Tuning a nanobody against a halobacterial output domain

The target is a halobacterial output domain-containing protein from Haloarculaceae, or possibly one domain of it: MRTRSMGEPQSASQAVVEAVAARAGVDPLELETPLYDAIDPDELDALLEGTNRGGRSPVEVTLRYNGYMVTVDGDLTVTITE

The binder is a nanobody (VHH) of 125 residues, which starts as: QVQLVESGGGVVQPGRSLRLSCAASGSTFEIYDMGWYRQAPGKQRELVASINIGGGEINYADSVKGRFTISRDNSKNTMYLQMNSLKPEDTAVYYCYAMVLTEAPGPTDVELRYWGQGTQVTVSS

A model of the two together, with the target as the first chain:
Amino acid sequence: MRTRSMGEPQSASQAVVEAVAARAGVDPLELETPLYDAIDPDELDALLEGTNRGGRSPVEVTLRYNGYMVTVDGDLTVTITE
Amino acid sequence: QVQLVESGGGVVQPGRSLRLSCAASGSTFEIYDMGWYRQAPGKQRELVASINIGGGEINYADSVKGRFTISRDNSKNTMYLQMNSLKPEDTAVYYCYAMVLTEAPGPTDVELRYWGQGTQVTVSS
């Protein structure tokens, strides 16, 4: 699962926004709350940069965003609960 | 960033003991919870034990209560798991974890969970 198809997210911040928008059934631009209200996107990206280990990321970040509890790791896997 | 390194795993006979260590390094002053998970082949990862920064809140899986003891030495940023009376069903890769609360810019708290690489424990006759 190391190769991404066209349109896959390139950063943790992009992955989070896209996953939440998909869950909510809206375009990312239609989300009520921008990501930076929850976390600085550049800092999120920096926290996870270089931690990609093919499914066993050494770090996971969990935040509340647009009413969801969202977890993202260095493989850019996003898990949404609630 | 926090880095966690487990050590102390190995192969032992049933009834023997091992002591696992988890050394935390990096920016460790924000760790508020640490613990151990284990994963046996073909099974889901399960919580074994956890301990908070103050040491007053300790949890154990029912399967290890009375046999395993978790502790931490905050002066060394190291957590320990004393595993006594080991059984074959304790065979697993043991992972330490640490929970960190970050104050990233923004109005909400962000939680980070860091994992170690794992150390193998094998209990076999």
């Amino acid at each position: 699962m190391r190769t991404r198809s066209m349109g896959e997210p390139q950063s943790a911040s992009q992955a989070v926004v896209e996953a939440v928008a998909a869950r909510a059934g809206v375009d990312p631009l239609e989300l009520e709350t921008p990501l930076y209200d929850a976390i600085d996107p550049d800092e999120l990206d920096a926290l996870l940069e270089g931690t990609n280990r093919g499914g066993r990321s050494p770090v996971e970040v969990t935040l509340r965003y647009n009413g969801y509890m969202v977890t993202v790791d260095g493989d850019l896997t996003v898990t949404i609960t609630e | 960033q926090v880095q966690l390194v487990e050590s102390g795993g190995g192969v032992v006979q049933p009834g023997r003991s091992l002591r696992l260590s988890c050394a935390a390094s990096g920016s460790t002053f924000e760790i508020y919870d640490m613990g151990w998970y284990r994963q046996a082949p073909g099974k889901q990862r399960e919580l074994v034990a956890s301990i908070n920064i103050g040491g007053g809140e300790i949890n154990y899986a029912d399967s290890v209560k009375g046999r395993f003891t978790i502790s931490r030495d905050n002066s060394k940023n190291t957590m320990y798991l004393q595993m006594n009376s080991l059984k074959p069903e304790d065979t697993a890769v043991y992972y330490c974890y640490a929970m960190v609360l970050t104050e990233a810019p923004g109005p909400t708290d962000v939680e980070l969970r860091y994992w170690g690489q794992g150390t193998q424990v094998t209990v076999s006759s």

Residues are numbered sequentially along each chain, without an antibody numbering scheme. The site on the target includes a strand from V59 to R64, the loop from G55 to P58 leading into it, the helical residues Y36, D37, A38 and L47, and the loop residues I39 and D40. Every structure and outcome here is a computed prediction, and none comes from a binding experiment.

The starting nanobody reaches this site mainly through CDR3. Its E111, R113 and framework W115 form backbone hydrogen bonds with the target's T62, E60 and P58, much as neighboring strands pair in a sheet. Binder V110, L112 and Y114 rest against target I39, L47 and V59, while P105 and P107 meet target D40 and D37. Framework Y95 hydrogen-bonds to target R56. Each candidate carries substitutions in the binder and is compared with the parent sequence, the best design up to that point.

The first candidate is A104→G in CDR3, and computed binding goes up. The alanine only grazes target I39, and the glycine only grazes A38. Nearby, binder P105 gains contact with target A38 while P107 leaves D37. Glycine allows backbone angles that other residues resist, so it may let the loop settle more comfortably. G104 joins the parent sequence.

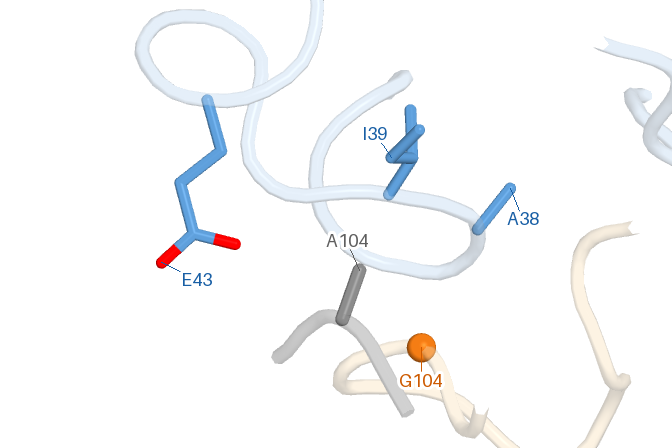
A104→G near target A38, I39 and E43, with the old side chain in gray, the new one in orange and target residues in blue. Throughout, dashed lines are the polar contacts of just the one model drawn; a bond that most other predictions lack is treated as absent in the text.

With L112→N, predicted binding is sharply reduced. The leucine lies against target L47 and V61, and with asparagine the model cannot place the nanobody reliably. A polar amide is a poor partner for those hydrocarbon side chains, which suggests that this is an important hydrophobic anchor. The parent sequence keeps its leucine.

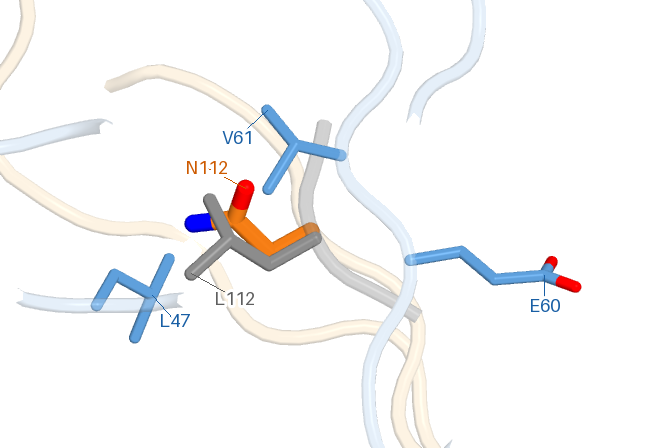
L112→N laid onto the earlier design's pose, beside target L47, E60 and V61.

Next door, R113→A ranks lower and is dropped. The backbone hydrogen bond to target E60 survives, so the contacts do not explain the loss. Arginine may offer a general attraction to this acidic target, or suit a strand better than alanine does.

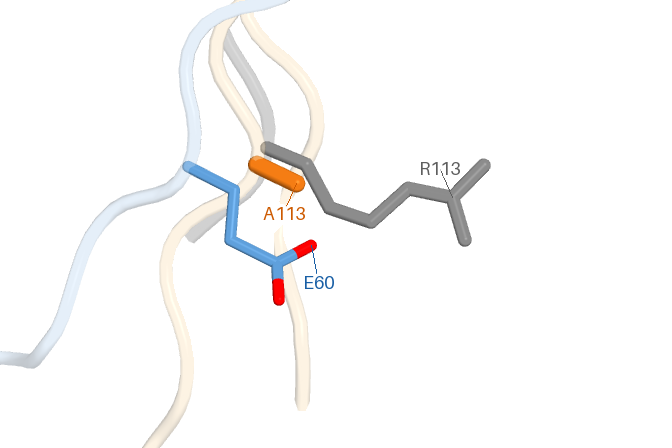
R113→A beside target E60.

P105→Y leaves predicted binding essentially unchanged. Where proline touches target A38 and I39, tyrosine reaches I39, E43 and L47 and makes a backbone hydrogen bond with D40. Binder P107, T108 and W115 also pick up contacts, but G106 loses its backbone bond to target D37. The gains and losses seem to cancel, and the parent sequence stays as it is.

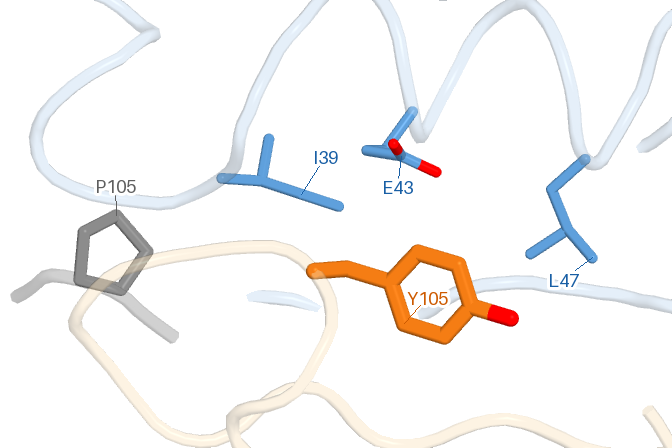
P105→Y with target I39, E43 and L47, the old binder laid onto the new pose.

Another candidate at that position, P105→N, is predicted to bind more tightly. Asparagine keeps the contact with target I39, adds Y36 and D37, hydrogen-bonds to the backbone of Y36, and pairs its own backbone with that of A38. Proline has no backbone NH to donate and no polar side chain, and asparagine supplies both. Since tyrosine also restores the NH without a net benefit, the advantage probably lies in how a small amide fits the exposed backbone here. N105 is carried forward.

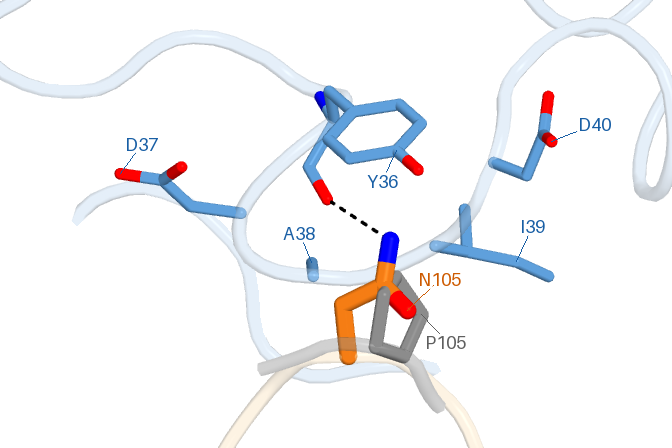
P105→N among target Y36, D37, A38, I39 and D40.

R113→K ranks about level with the parent sequence and is not adopted. The backbone bond to target E60 remains, and binder E111 now leans against target T62. That lysine can stand in for arginine when alanine cannot is consistent with a preference for a long, positive side chain, although neither forms a salt bridge in these models.

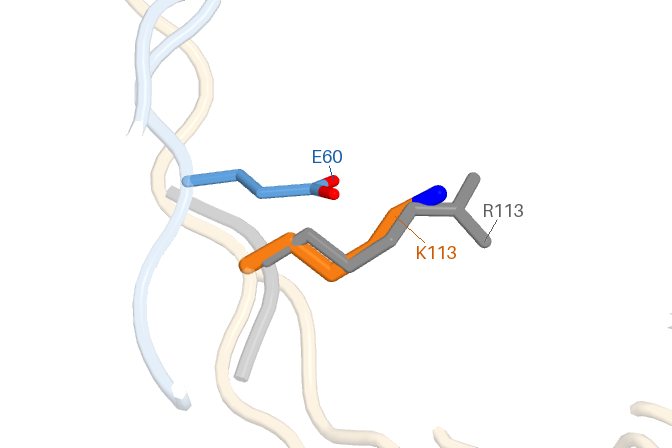
R113→K beside target E60.

When N105→W and G106→K are made together, computed binding goes down steeply. Neither new residue holds a lasting contact with the target. The asparagine's bonds to target Y36 and A38 are gone, as is the glycine's backbone bond to D37. The tryptophan may be too bulky, or the turn may need its glycine, and this candidate cannot tell us which. Both substitutions are discarded.

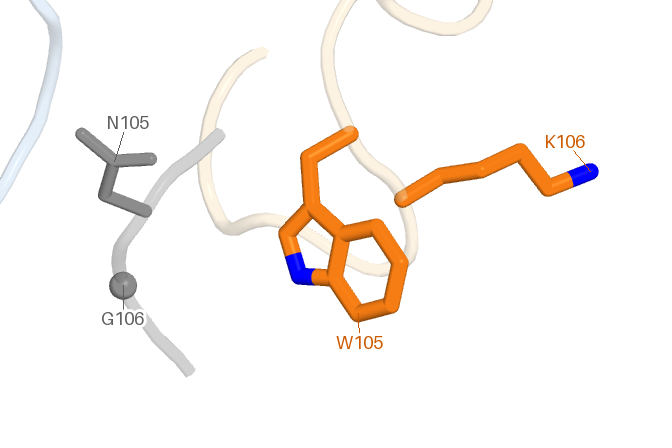
N105→W and G106→K, the old binder laid onto the new pose, with no target residue close enough to be drawn.

The pair V110→M and L112→V makes little difference to predicted binding. Methionine extends beyond target I39 to E43, L44 and V61, and valine at 112 touches L47 and V61. The pose shifts, bringing binder P107 against target D37 and A38 and giving T108 a backbone bond with A38, while N105 loses its hold on Y36 and D37. This surface appears to accept a different arrangement of hydrophobic side chains, at the cost of contacts elsewhere. The parent sequence is retained.

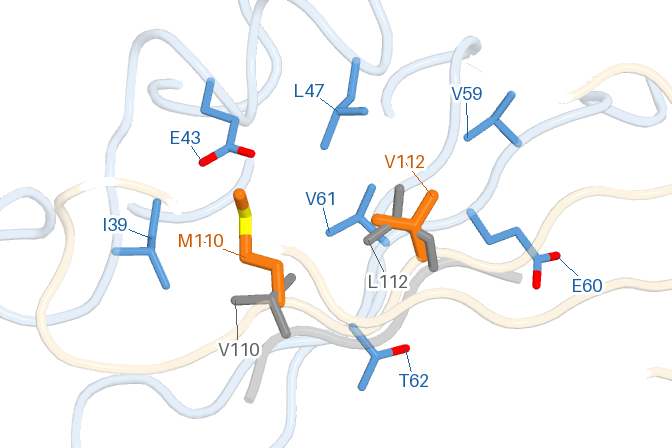
V110→M and L112→V with target I39, E43, L47, V59, E60, V61 and T62.

A candidate combining N105→F and Y114→H ranks far lower and is set aside. Phenylalanine sits much as tyrosine did, against target I39, E43 and L47 with a backbone bond to D40. The asparagine's hydrogen bonds disappear, along with the bond from binder G106 to target D37. Histidine still touches target V59, though it is smaller and more polar than tyrosine. New contacts from binder P107 to target D37 and from W115 to E60 do not make up the difference, and either substitution could be contributing to the drop.

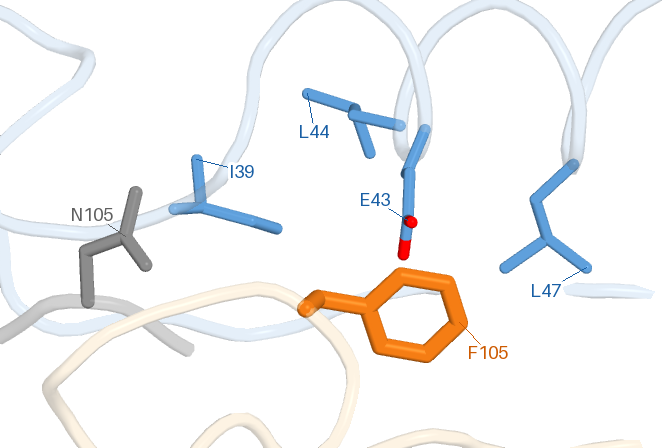
N105→F with target I39, E43, L44 and L47, the old binder laid onto the new pose.

For T108→Y, computed binding holds roughly steady. Threonine only brushes target R64, whereas tyrosine lies against it, as aromatic rings often do with arginine. Meanwhile binder Y95 stops resting on target R56. The added contact at the end of the strand brings no net gain, so T108 stays.

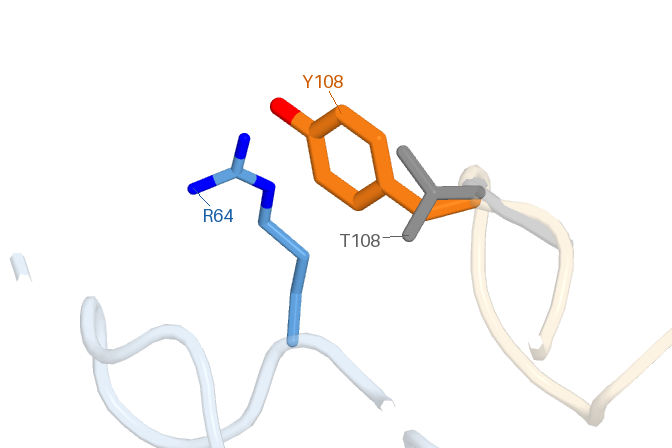
T108→Y beside target R64.

With D109→W and V110→T, the nanobody is predicted to bind much more weakly. Tryptophan, like the aspartate before it, hardly reaches target T62. Threonine gives up valine's firm contact with I39 and only skims A38, I39, V61, T62 and L63, while binder N105 loses contact with target D37. A hydroxyl in this largely hydrophobic spot is a plausible cause, but the exposed tryptophan or the lost negative charge could matter too. Neither change is kept.

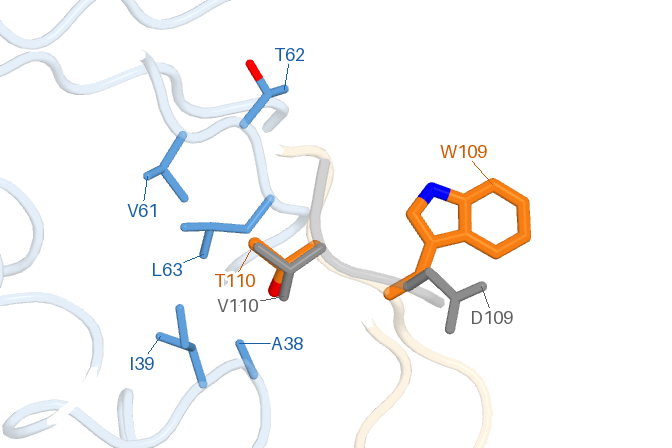
V110→T and D109→W near target A38, I39, V61, T62 and L63.

Predicted binding is also greatly reduced by L112→D with R113→S. The leucine's contact with target L47 and the arginine's backbone bond with E60 give way to a complex too uncertain to read. Burying a charge against a hydrophobic patch is costly, and the result agrees with the earlier losses from asparagine at 112 and alanine at 113, though the share of each substitution is unknown. The parent sequence stands.

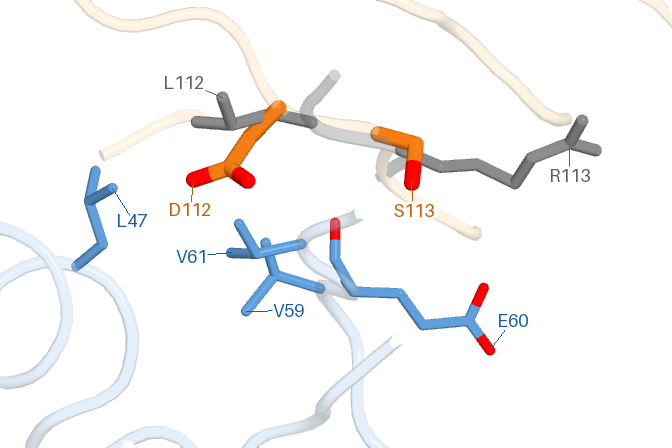
L112→D and R113→S laid onto the earlier design's pose, beside target L47, V59, E60 and V61.

P107→G together with V110→I ranks higher. Position 107 has no persistent target contact before or after, while isoleucine keeps target I39 and also reaches L63. Binder N105 and T108 settle against target A38, and framework L4 gains a hydrogen bond involving the backbone with target S57. A potentially repulsive approach between binder R45 and target R56 disappears, although Y95 also leaves R56 and N105 no longer lies against Y36. Better hydrophobic filling and a more flexible loop are both reasonable explanations, and neither is tested alone. Both substitutions enter the parent sequence.

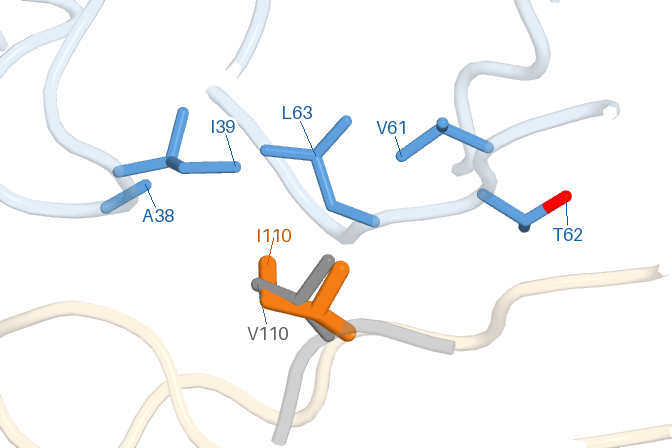
V110→I among target A38, I39, V61, T62 and L63.

Computed binding goes down with N105→M and L112→F. Methionine spreads along target Y36 through D40 and keeps the backbone bond with A38, but cannot make the asparagine's hydrogen bond to Y36. Phenylalanine touches both L47 and V61, where leucine in this parent touches only V61. Binder L4 loses target S57, and T108 loses A38. The broader hydrophobic contact apparently does not repay these losses, and the pair is dropped without showing which member is responsible.

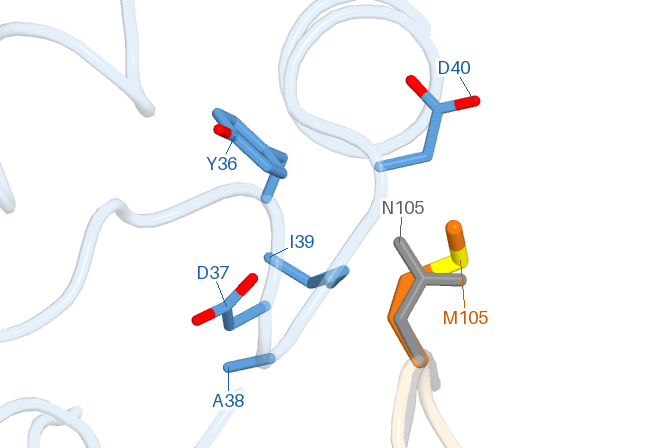
N105→M along target Y36, D37, A38, I39 and D40.

Reversing a charge with E111→K leaves the ranking about where it was. The backbone bond to target T62 persists, and lysine adds some contact with that residue. This position seems to contribute chiefly through its backbone, and the parent sequence keeps E111.

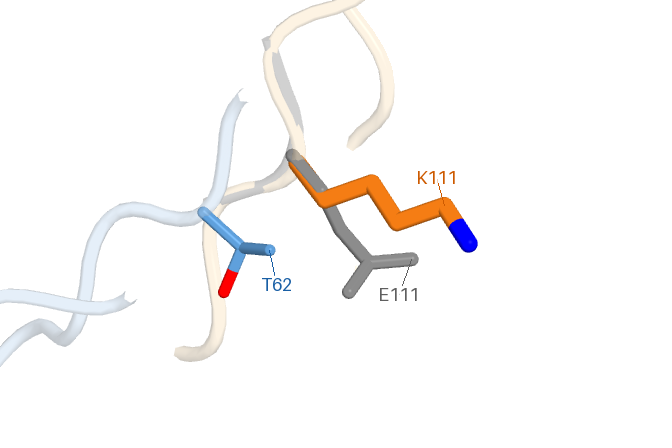
E111→K beside target T62.

Combining F29→S in CDR1 with E111→K gives essentially unchanged predicted binding. Neither phenylalanine nor serine at 29 engages the target consistently, and K111 maintains the backbone bond with target T62. CDR1 appears to offer little at this position, and the candidate is not carried forward.

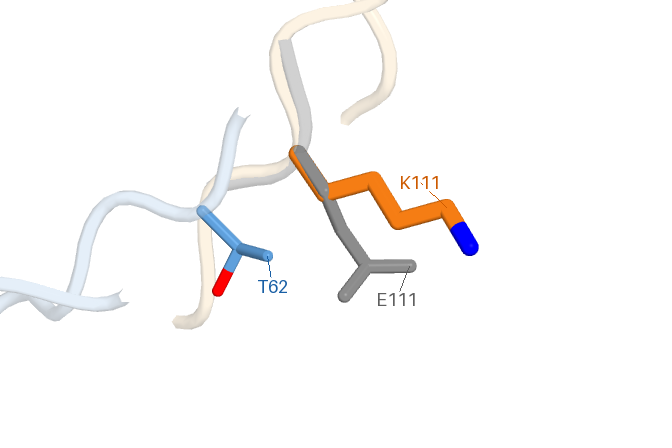
E111→K, made together with F29→S, beside target T62.

The best design overall carries A104→G, P105→N, P107→G and V110→I, all in CDR3. It ranks far higher than the starting nanobody, and its interface is predicted with confidence.

Its sequence is: QVQLVESGGGVVQPGRSLRLSCAASGSTFEIYDMGWYRQAPGKQRELVASINIGGGEINYADSVKGRFTISRDNSKNTMYLQMNSLKPEDTAVYYCYAMVLTEGNGGTDIELRYWGQGTQVTVSS

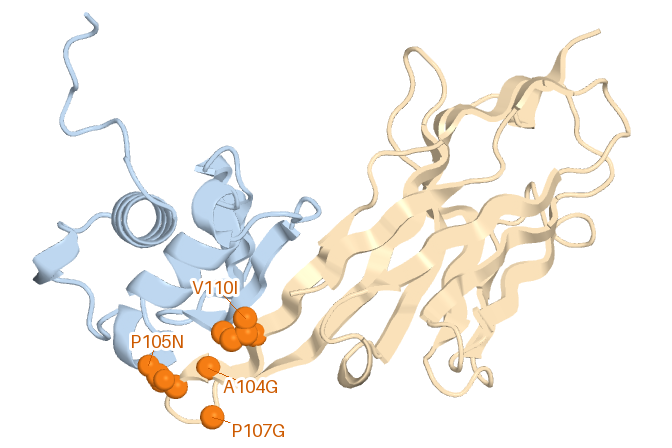
The whole final complex, with the target in pale blue, the binder in pale orange and side chains that differ from the start as orange spheres.

For this target, the predictions favor a binder that lays a strand alongside the target's own, with binder positions 111, 113 and 115 bonding to the backbone at target T62, E60 and P58. The residues in between provide hydrophobic contact: I110 against target I39 and L63, L112 against V61 and near L47, and Y114 against V59. Position 111 tolerates either charge, while 113 does better with arginine or lysine than with alanine.

Earlier in the loop, the predictions favor asparagine at binder position 105, hydrogen-bonding to the backbone of target Y36 and A38, with glycine at 104 and possibly at 107. They argue against polar or acidic residues at 112 and, less certainly because it was not tested alone, a polar residue at 110. Large side chains at 105 or 108 can add contacts, but no candidate carrying one improves predicted binding.